# Mutating a minibinder against ALG13

The target is the UDP-N-acetylglucosamine transferase subunit ALG13 from Ogataea.

Target sequence: MARQILATCGATVCFDRLIQYVLDKRFFALILRLGYDRLVVQYGKTAAGRELVEKLTSEYTVHDNVFTVNRLEVQLLAFDPDIVKKYTAQSDLVISHGGTGSVLDTLRCNKKLVVLINTELADNHQLEIAEAFEQEGVLEYVRGGFSEFLEVVERVNCREFEPLAIPEGKVVERIIWS

Starting binder sequence: MTHEEIKAFGQGRLAILEKLYPHVKEDKEQMGRLVNSFREIVENPDSSLDEVLNYFEAVLTFLAVQLEREEAAQ

Backbone model:
Amino acid sequence: MARQILATCGATVCFDRLIQYVLDKRFFALILRLGYDRLVVQYGKTAAGRELVEKLTSEYTVHDNVFTVNRLEVQLLAFDPDIVKKYTAQSDLVISHGGTGSVLDTLRCNKKLVVLINTELADNHQLEIAEAFEQEGVLEYVRGGFSEFLEVVERVNCREFEPLAIPEGKVVERIIWS
Amino acid sequence: MTHEEIKAFGQGRLAILEKLYPHVKEDKEQMGRLVNSFREIVENPDSSLDEVLNYFEAVLTFLAVQLEREEAAQ
């Protein structure tokens, strides 16, 4: 059965730790062992992100932004305005930067979610929201290094998550617009 | 949008959260911290509109879940 992971930095920030982690051969080995055969990496629209991806993938034969490692197909993507429909909804597990929009999109699709916290950001706002949702049992986040990242990915893959009971959006929108 | 316009939209959303959770200033726990984090985002001139709106939606979702739990526990 084909299984896909989406790893996403969002559109506008180079999150070099996330890119380095998900393009690491040890990560490829882990997700192959877990039964995944497709990885989609959204690295964003920055020149720095593109340059890092090109450096980390220079040893592979990349054709149309796709390369293969053993049976793992890896697709590289700078940005897609339809990322939720084309990638989030088609994935079995999502690895996301801490951007609140990406977190909400994933939870609404009822997908397994690992949030990698960018400790180089000046504030804790993404951590606060990720910690709140983790306490609700709908995701796990990572603040630490690569070893913790791999452990969390494996744990999340094996865990059954209950969906968050998200209130009806139209009722909430009516309150906001009244 | 200008930064002034983004801040004004954020302030309106902050007022909604404070209306829904009037005791937020006394709350030192998670909900109080989340609303304070949103306030900081709104007041930061570098925040984008998307950042303000997405964070608002997340905090509102979490608040709605907490309020439903409190109502169910009665």

All structures here are computed, and each mutation's effect on binding is inferred from those predictions rather than measured.

Round 1. R69H seems, in the prediction, to leave affinity intact. In the starting design, our first reference, Arg69 on the binder's third helix forms a salt bridge with the target's Glu136. Histidine is shorter and usually neutral, but it still reaches that glutamate with a hydrogen bond. Nearby, the binder's Thr61 and Val65 pick up some packing. A full positive charge appears to be optional here, at least while a polar contact survives. With nothing gained overall, Arg69 stays.

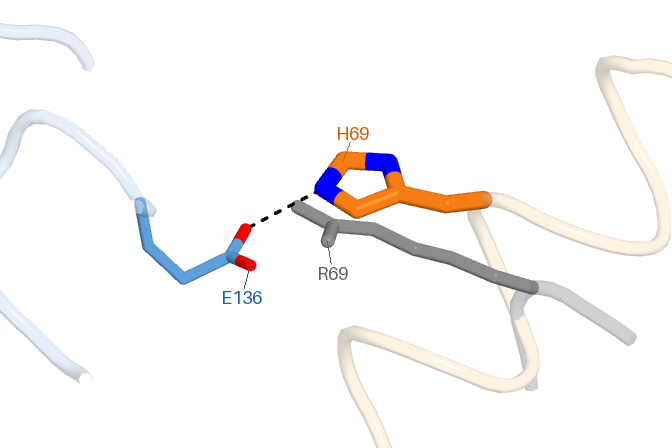
R69H beside the target's Glu136, with the old side chain in gray, the new one in orange and target residues in blue. Throughout, dashed lines are the polar contacts of just the one model drawn; the text counts only contacts that most of the models share.

Round 2. The sequence containing Q30E/R33E/L34M is predicted to bind the target far more loosely. These positions lie on the binder's second helix, facing the target helix that carries Glu128, Ile129, Ala132 and Gln135. Gln30 packs against Ala132 and hydrogen-bonds to Gln135, whereas Glu30 only grazes them. Arg33 forms a salt bridge with Glu128, and Glu33 replaces it with one negative charge next to another. Met34 loses most of the packing that leucine has with Glu128, Ile129 and Ala132. Charge repulsion is a plausible culprit, but the three mutations cannot be judged separately, and all are dropped.

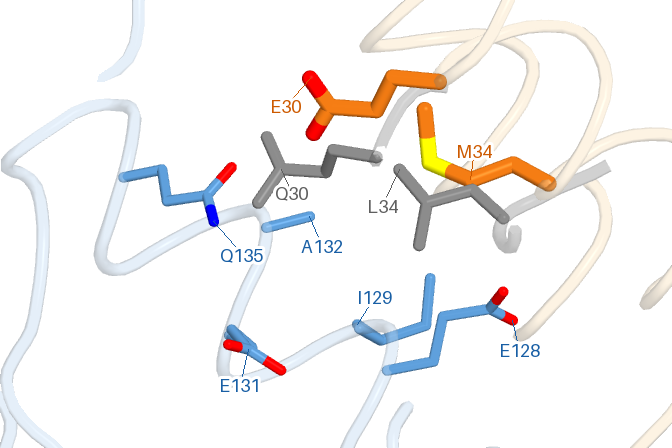
L34M and Q30E with the target's Glu128, Ile129, Glu131, Ala132 and Gln135.

Round 3. I41N in the binder, compared with the reference, produces much looser predicted binding. Ile41, further along the second helix, rests against the target's His125, and Asn41 still touches it. The binder's Ser37 trades its packing on that histidine for a backbone hydrogen bond, and Gln66 loses its bond to the target's Glu136. These shifts hardly explain so large a drop. One possibility is that the histidine ring is better served by a hydrophobic neighbor than by an amide, which is costly to take out of water. Ile41 is kept.

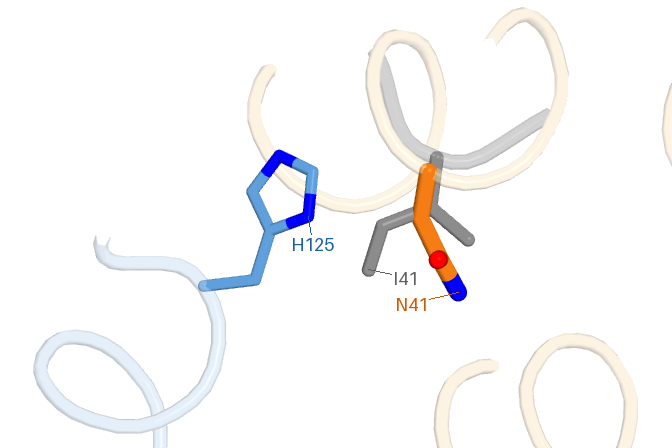
I41N next to the target's His125.

Round 4. Q30F/F56V/L60Y is predicted to diminish affinity. Phe30 still lies against the target's Ala132 but cannot make glutamine's hydrogen bond to Gln135. On the third helix, position 56 has no consistent target contact as phenylalanine or valine, so any effect there is probably on the binder's own structure. Tyr60 packs against the target's Val172, which leucine only brushes. Meanwhile, the binder's Arg33 loses its salt bridge to Glu128, and Leu34 comes off Ile129 and Ala132. The weaker grip of the second helix may outweigh the new packing, though no single mutation can be blamed. The reference is unchanged.

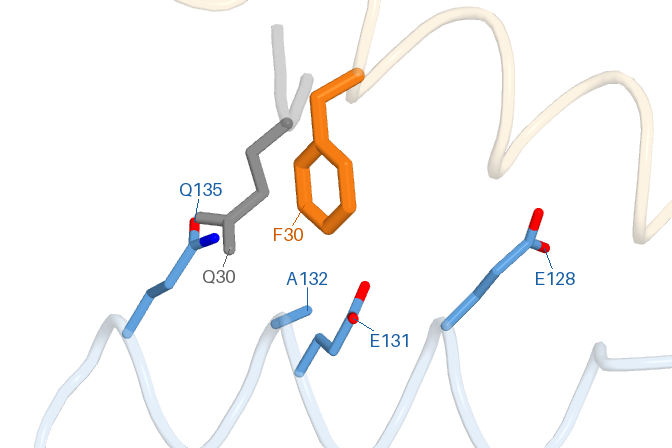
Q30F with the target's Glu128, Glu131, Ala132 and Gln135.

Round 5. The sequence containing T61Y is predicted to bind the target far more tightly. Thr61, on the third helix, falls just short of the target loop holding Leu164, Ile166 and Pro167. Tyrosine spans the gap, packing against Leu164, Ala165 and Pro167 in the loop and Phe133 on the adjacent helix. The binder's Phe62 also settles against the target's Ile129 and Phe133. An aromatic ring offers a broad face to nonpolar groups like these, so the likely explanation is that it fills a hydrophobic space that threonine leaves open. This design becomes the reference.

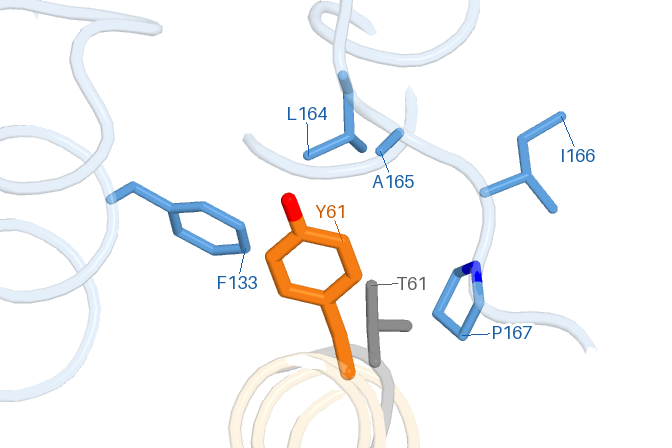
T61Y among the target's Phe133, Leu164, Ala165, Ile166 and Pro167.

Round 6. S37Q in the binder, set against the new reference, gives looser binding in the model. Ser37 sits on the second helix, touching the target's His125. Glutamine keeps that contact, adds a hydrogen bond to the histidine's backbone and reaches Glu128. That looks like a richer interface, so the contacts do not account for the loss. Perhaps a long, flexible side chain is awkward to fit where a small one is enough. Serine stays.

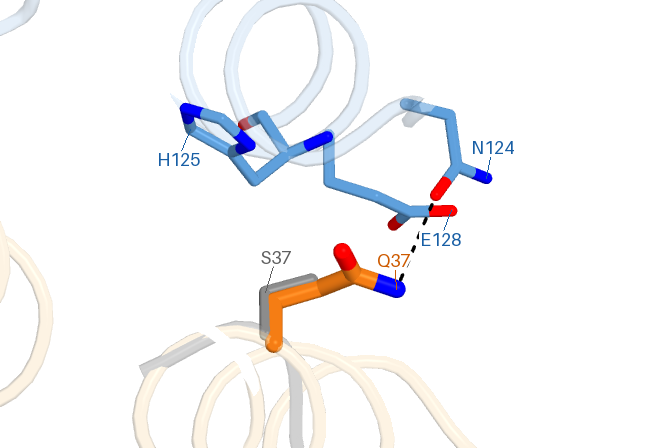
S37Q near the target's Asn124, His125 and Glu128.

Round 7. L34M, this time alone, is expected to diminish affinity. The binder's Leu34 lies across the target's Glu128, Ile129 and Ala132, and methionine retains the first two but lets go of Ala132. On the third helix, Ala58 loses touch with the target's Phe133, and Phe62 with Ile129. Both side chains tried at 34 are hydrophobic, so shape is probably what matters, with branched leucine fitting better than slender, flexible methionine. This swap may therefore have contributed to the loss in round 2. Leu34 remains.

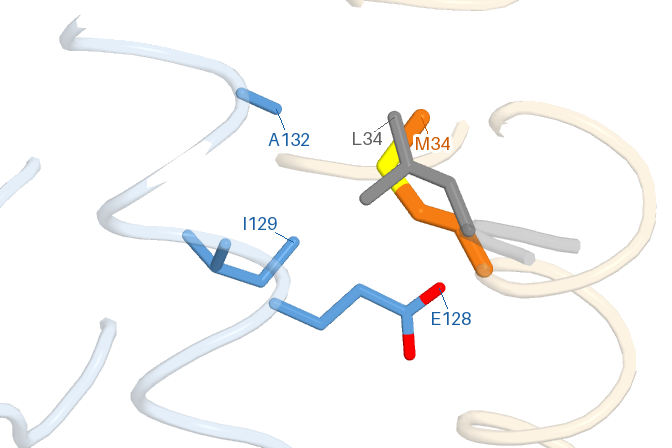
L34M against the target's Glu128, Ile129 and Ala132.

Round 8. The sequence containing A58Y/L60I/F62L is predicted to bind much more loosely. All three sit on the third helix. Ala58 fits against the target's Ile129 and Phe133, while tyrosine also extends to Thr100, Val103 and Leu104 and hydrogen-bonds to the backbone of Thr100. Ile60 touches the target's Ile175 just as leucine does. Leu62 keeps phenylalanine's contacts with Ala132 and Phe133 but gives up Ile129 and Glu136. On the second helix, Arg33 parts from the target's Glu128, and Leu34 from Ala132. A bulky ring at 58 could be wedging the surfaces apart, but this round does not isolate it. The set is discarded.

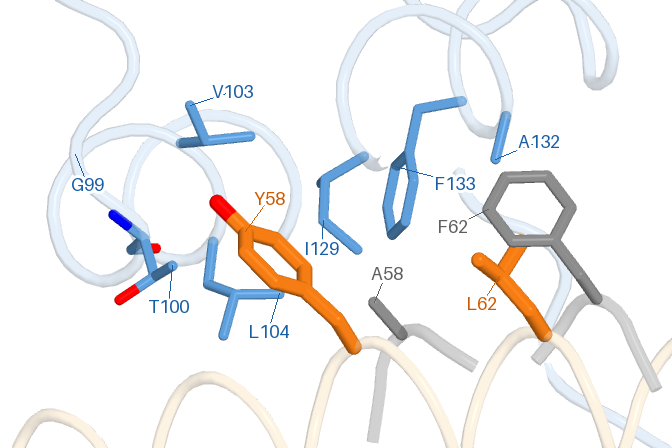
A58Y and F62L with the target's Thr100, Val103, Leu104, Ile129, Ala132 and Phe133.

Round 9. L20F in the binder yields predicted binding equivalent to the reference. Leu20, on the first helix, touches Ile175 near the end of the target chain. Phenylalanine holds that contact and adds the target's Val172, while the binder's Leu60 loses its own contact with Ile175. The larger ring may simply redistribute packing over a hydrophobic patch that accepts either residue. Leu20 is retained.

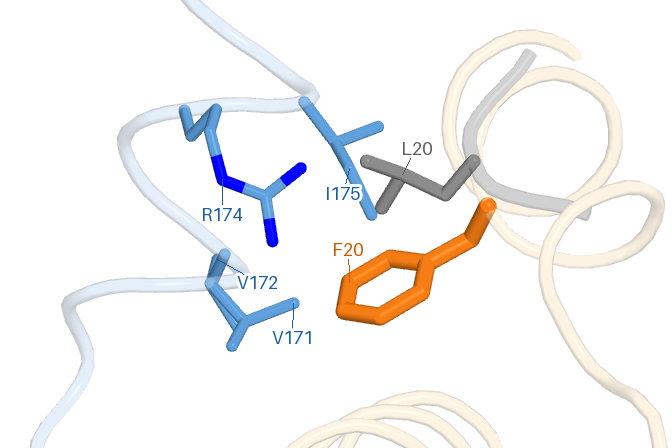
L20F beside the target's Val171, Val172, Arg174 and Ile175.

Round 10. S37D/A58D/L60W seems, from the model, to diminish affinity sharply. The binder shifts on the target. Asp37 loses serine's contact with His125 and finds no stable replacement. Asp58 leaves the target's Ile129 and Phe133 and instead hydrogen-bonds with Thr100, His125 and Gln126. Trp60 lies against Val172 and Ile176, where leucine meets Ile175. The binder's Gln30 also loses Ala132 and Gln135, and Arg33 no longer packs against Glu128. A carboxylate would be poorly suited to alanine's nonpolar surroundings at 58, which could drive the shift, although the other two mutations may contribute. None is carried forward.

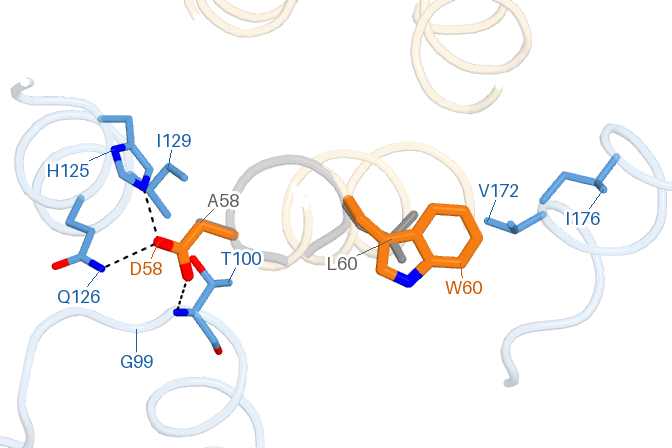
A58D and L60W, with the old binder laid onto the new pose, near the target's Thr100, His125, Gln126, Ile129, Val172 and Ile176.

Round 11. The sequence containing Q30R is predicted to bind the target more tightly. Like glutamine, arginine at this second-helix position hydrogen-bonds to the target's Gln135. It also exchanges packing on Ala132 for a hydrogen bond to that residue's backbone, and forms a salt bridge with Glu136. Further away, the binder's Lys19 engages the target's Ile175 and Ile176. This target helix is rich in glutamates, so a long, positive hydrogen-bond donor makes chemical sense. That reading also fits rounds 2 and 4, where glutamate and phenylalanine at 30 were part of weaker designs. Arg30 joins Tyr61 in the reference.

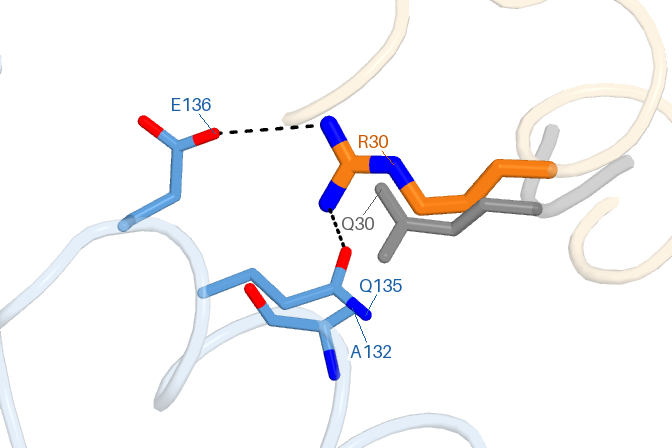
Q30R with the target's Ala132, Gln135 and Glu136.

Round 12. A64N in the binder, compared with the reference, produces equivalent predicted binding. Ala64, on the third helix, touches the target's Pro167. Asparagine does too, and it reaches Val172 as well. It makes no hydrogen bond to the target, so the extra packing may only offset the cost of placing a polar group against nonpolar ones. The reference keeps alanine.

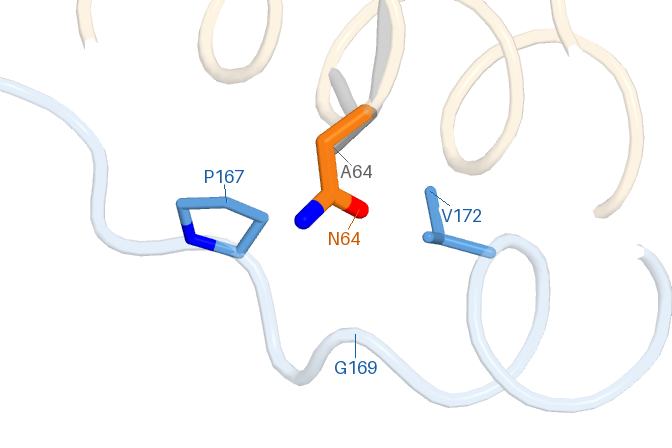
A64N near the target's Pro167, Gly169 and Val172.

Round 13. D27N/F62L/A64N is predicted to enhance affinity. Asp27, in the loop between the binder's first two helices, has no lasting target contact. Asn27 hydrogen-bonds to Gln135 and removes a negative charge near the acidic target helix. Leu62 again keeps Ala132 and Phe133 while releasing Ile129 and Glu136, and Asn64 again adds Val172 to its contact with Pro167. The binder's Arg30 moves its salt bridge from the target's Glu136 to Glu131. Since A64N alone is neutral, the gain presumably needs D27N, F62L or some combination of the three. Leucine at 62 is evidently acceptable here, which suggests it is not the main problem in round 8. All three mutations enter the reference.

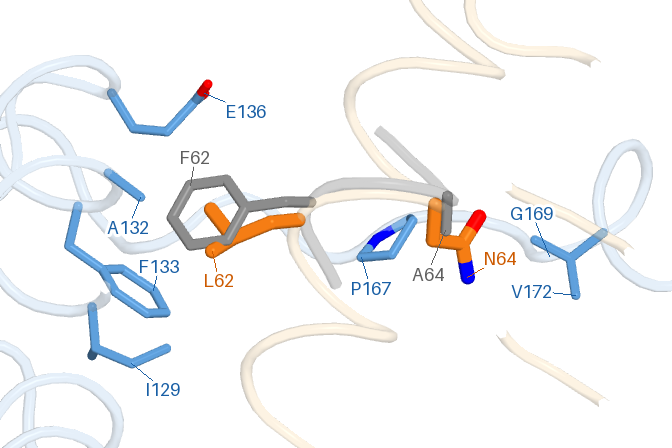
F62L and A64N with the target's Ile129, Ala132, Phe133, Glu136, Pro167 and Val172.

Round 14. The sequence containing E40D is modelled as binding with unchanged tightness. Glu40, on the second helix, hydrogen-bonds to the target's His125. Aspartate has the same charge but is one carbon shorter, and it scarcely reaches the histidine. The bond appears to be worth little, perhaps because water can readily stand in for it. Glu40 stays.

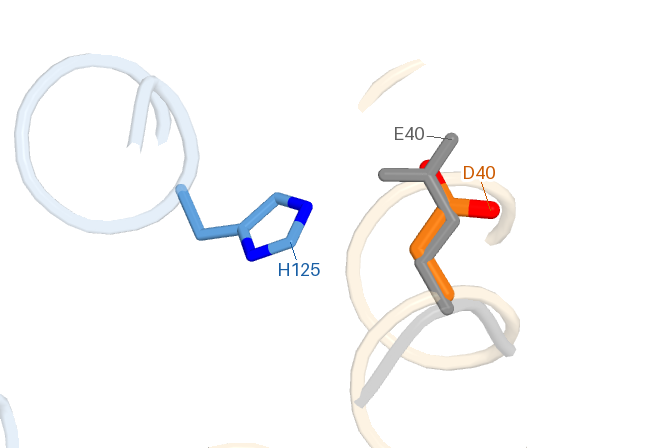
E40D beside the target's His125.

Round 15. E71R in the binder leaves predicted binding about level with the reference. Glu71, near the end of the third helix, packs against the target's Val171 and forms a salt bridge with Arg174. Arginine keeps the packing and loses the bridge. The binder's Glu68 rearranges, leaving the target's Pro167 and Glu168 to hydrogen-bond with the backbone of Lys170 and Val171. That adjustment may compensate, or a salt bridge so close to the helix tip may simply add little. Glu71 is kept.

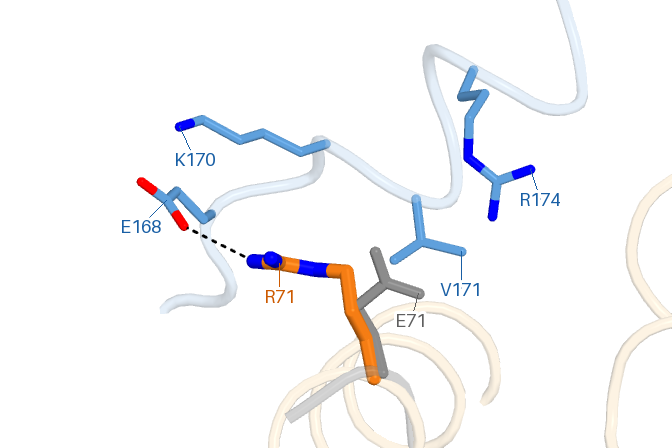
E71R with the target's Glu168, Lys170, Val171 and Arg174.

The best design overall is the one from round 13, which carries D27N/Q30R/T61Y/F62L/A64N. It is predicted to bind far better than the starting sequence, and its interface is modelled with confidence.

Final binder sequence: MTHEEIKAFGQGRLAILEKLYPHVKENKERMGRLVNSFREIVENPDSSLDEVLNYFEAVLYLLNVQLEREEAAQ

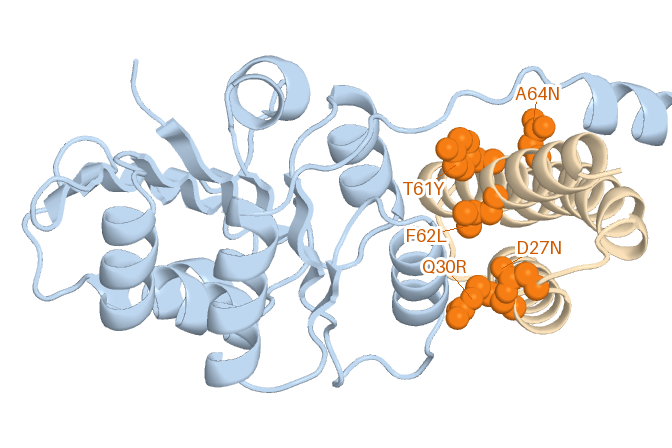
The whole final complex, with the target in pale blue, the binder in pale orange and the side chains that differ from the start as orange spheres.

So what does ALG13 want from a binder? Above all, the predictions favor an aromatic side chain, here tyrosine, at binder position 61, filling the space between the target's Phe133 and its Leu164 to Pro167 loop. Around it they favor close nonpolar packing: leucine at 34 against Ile129 and Ala132, isoleucine at 41 against His125, and leucine or phenylalanine at 62 against Ala132 and Phe133. Serine at 37 and alanine at 58 seem best left small, though the evidence for 58 comes only from combined mutations.

Facing the target's Glu128, Glu131, Gln135 and Glu136, the predictions favor positive charges and hydrogen-bond donors. Arginine at binder position 30 has the most direct support, while Arg33 and Asn27 fit the pattern without having been tested alone. Binder positions 20, 40, 64, 69 and 71 tolerate the substitutions tried.

The predictions argue against methionine at 34, glutamine at 37 and asparagine at 41 and, more tentatively, against bulk or charge at 58 and acidic residues facing the target's glutamates. Extra contacts alone are a poor guide, since several designs that gain them while loosening the second helix's hold on the target's Glu128 and Ala132 are predicted to bind worse.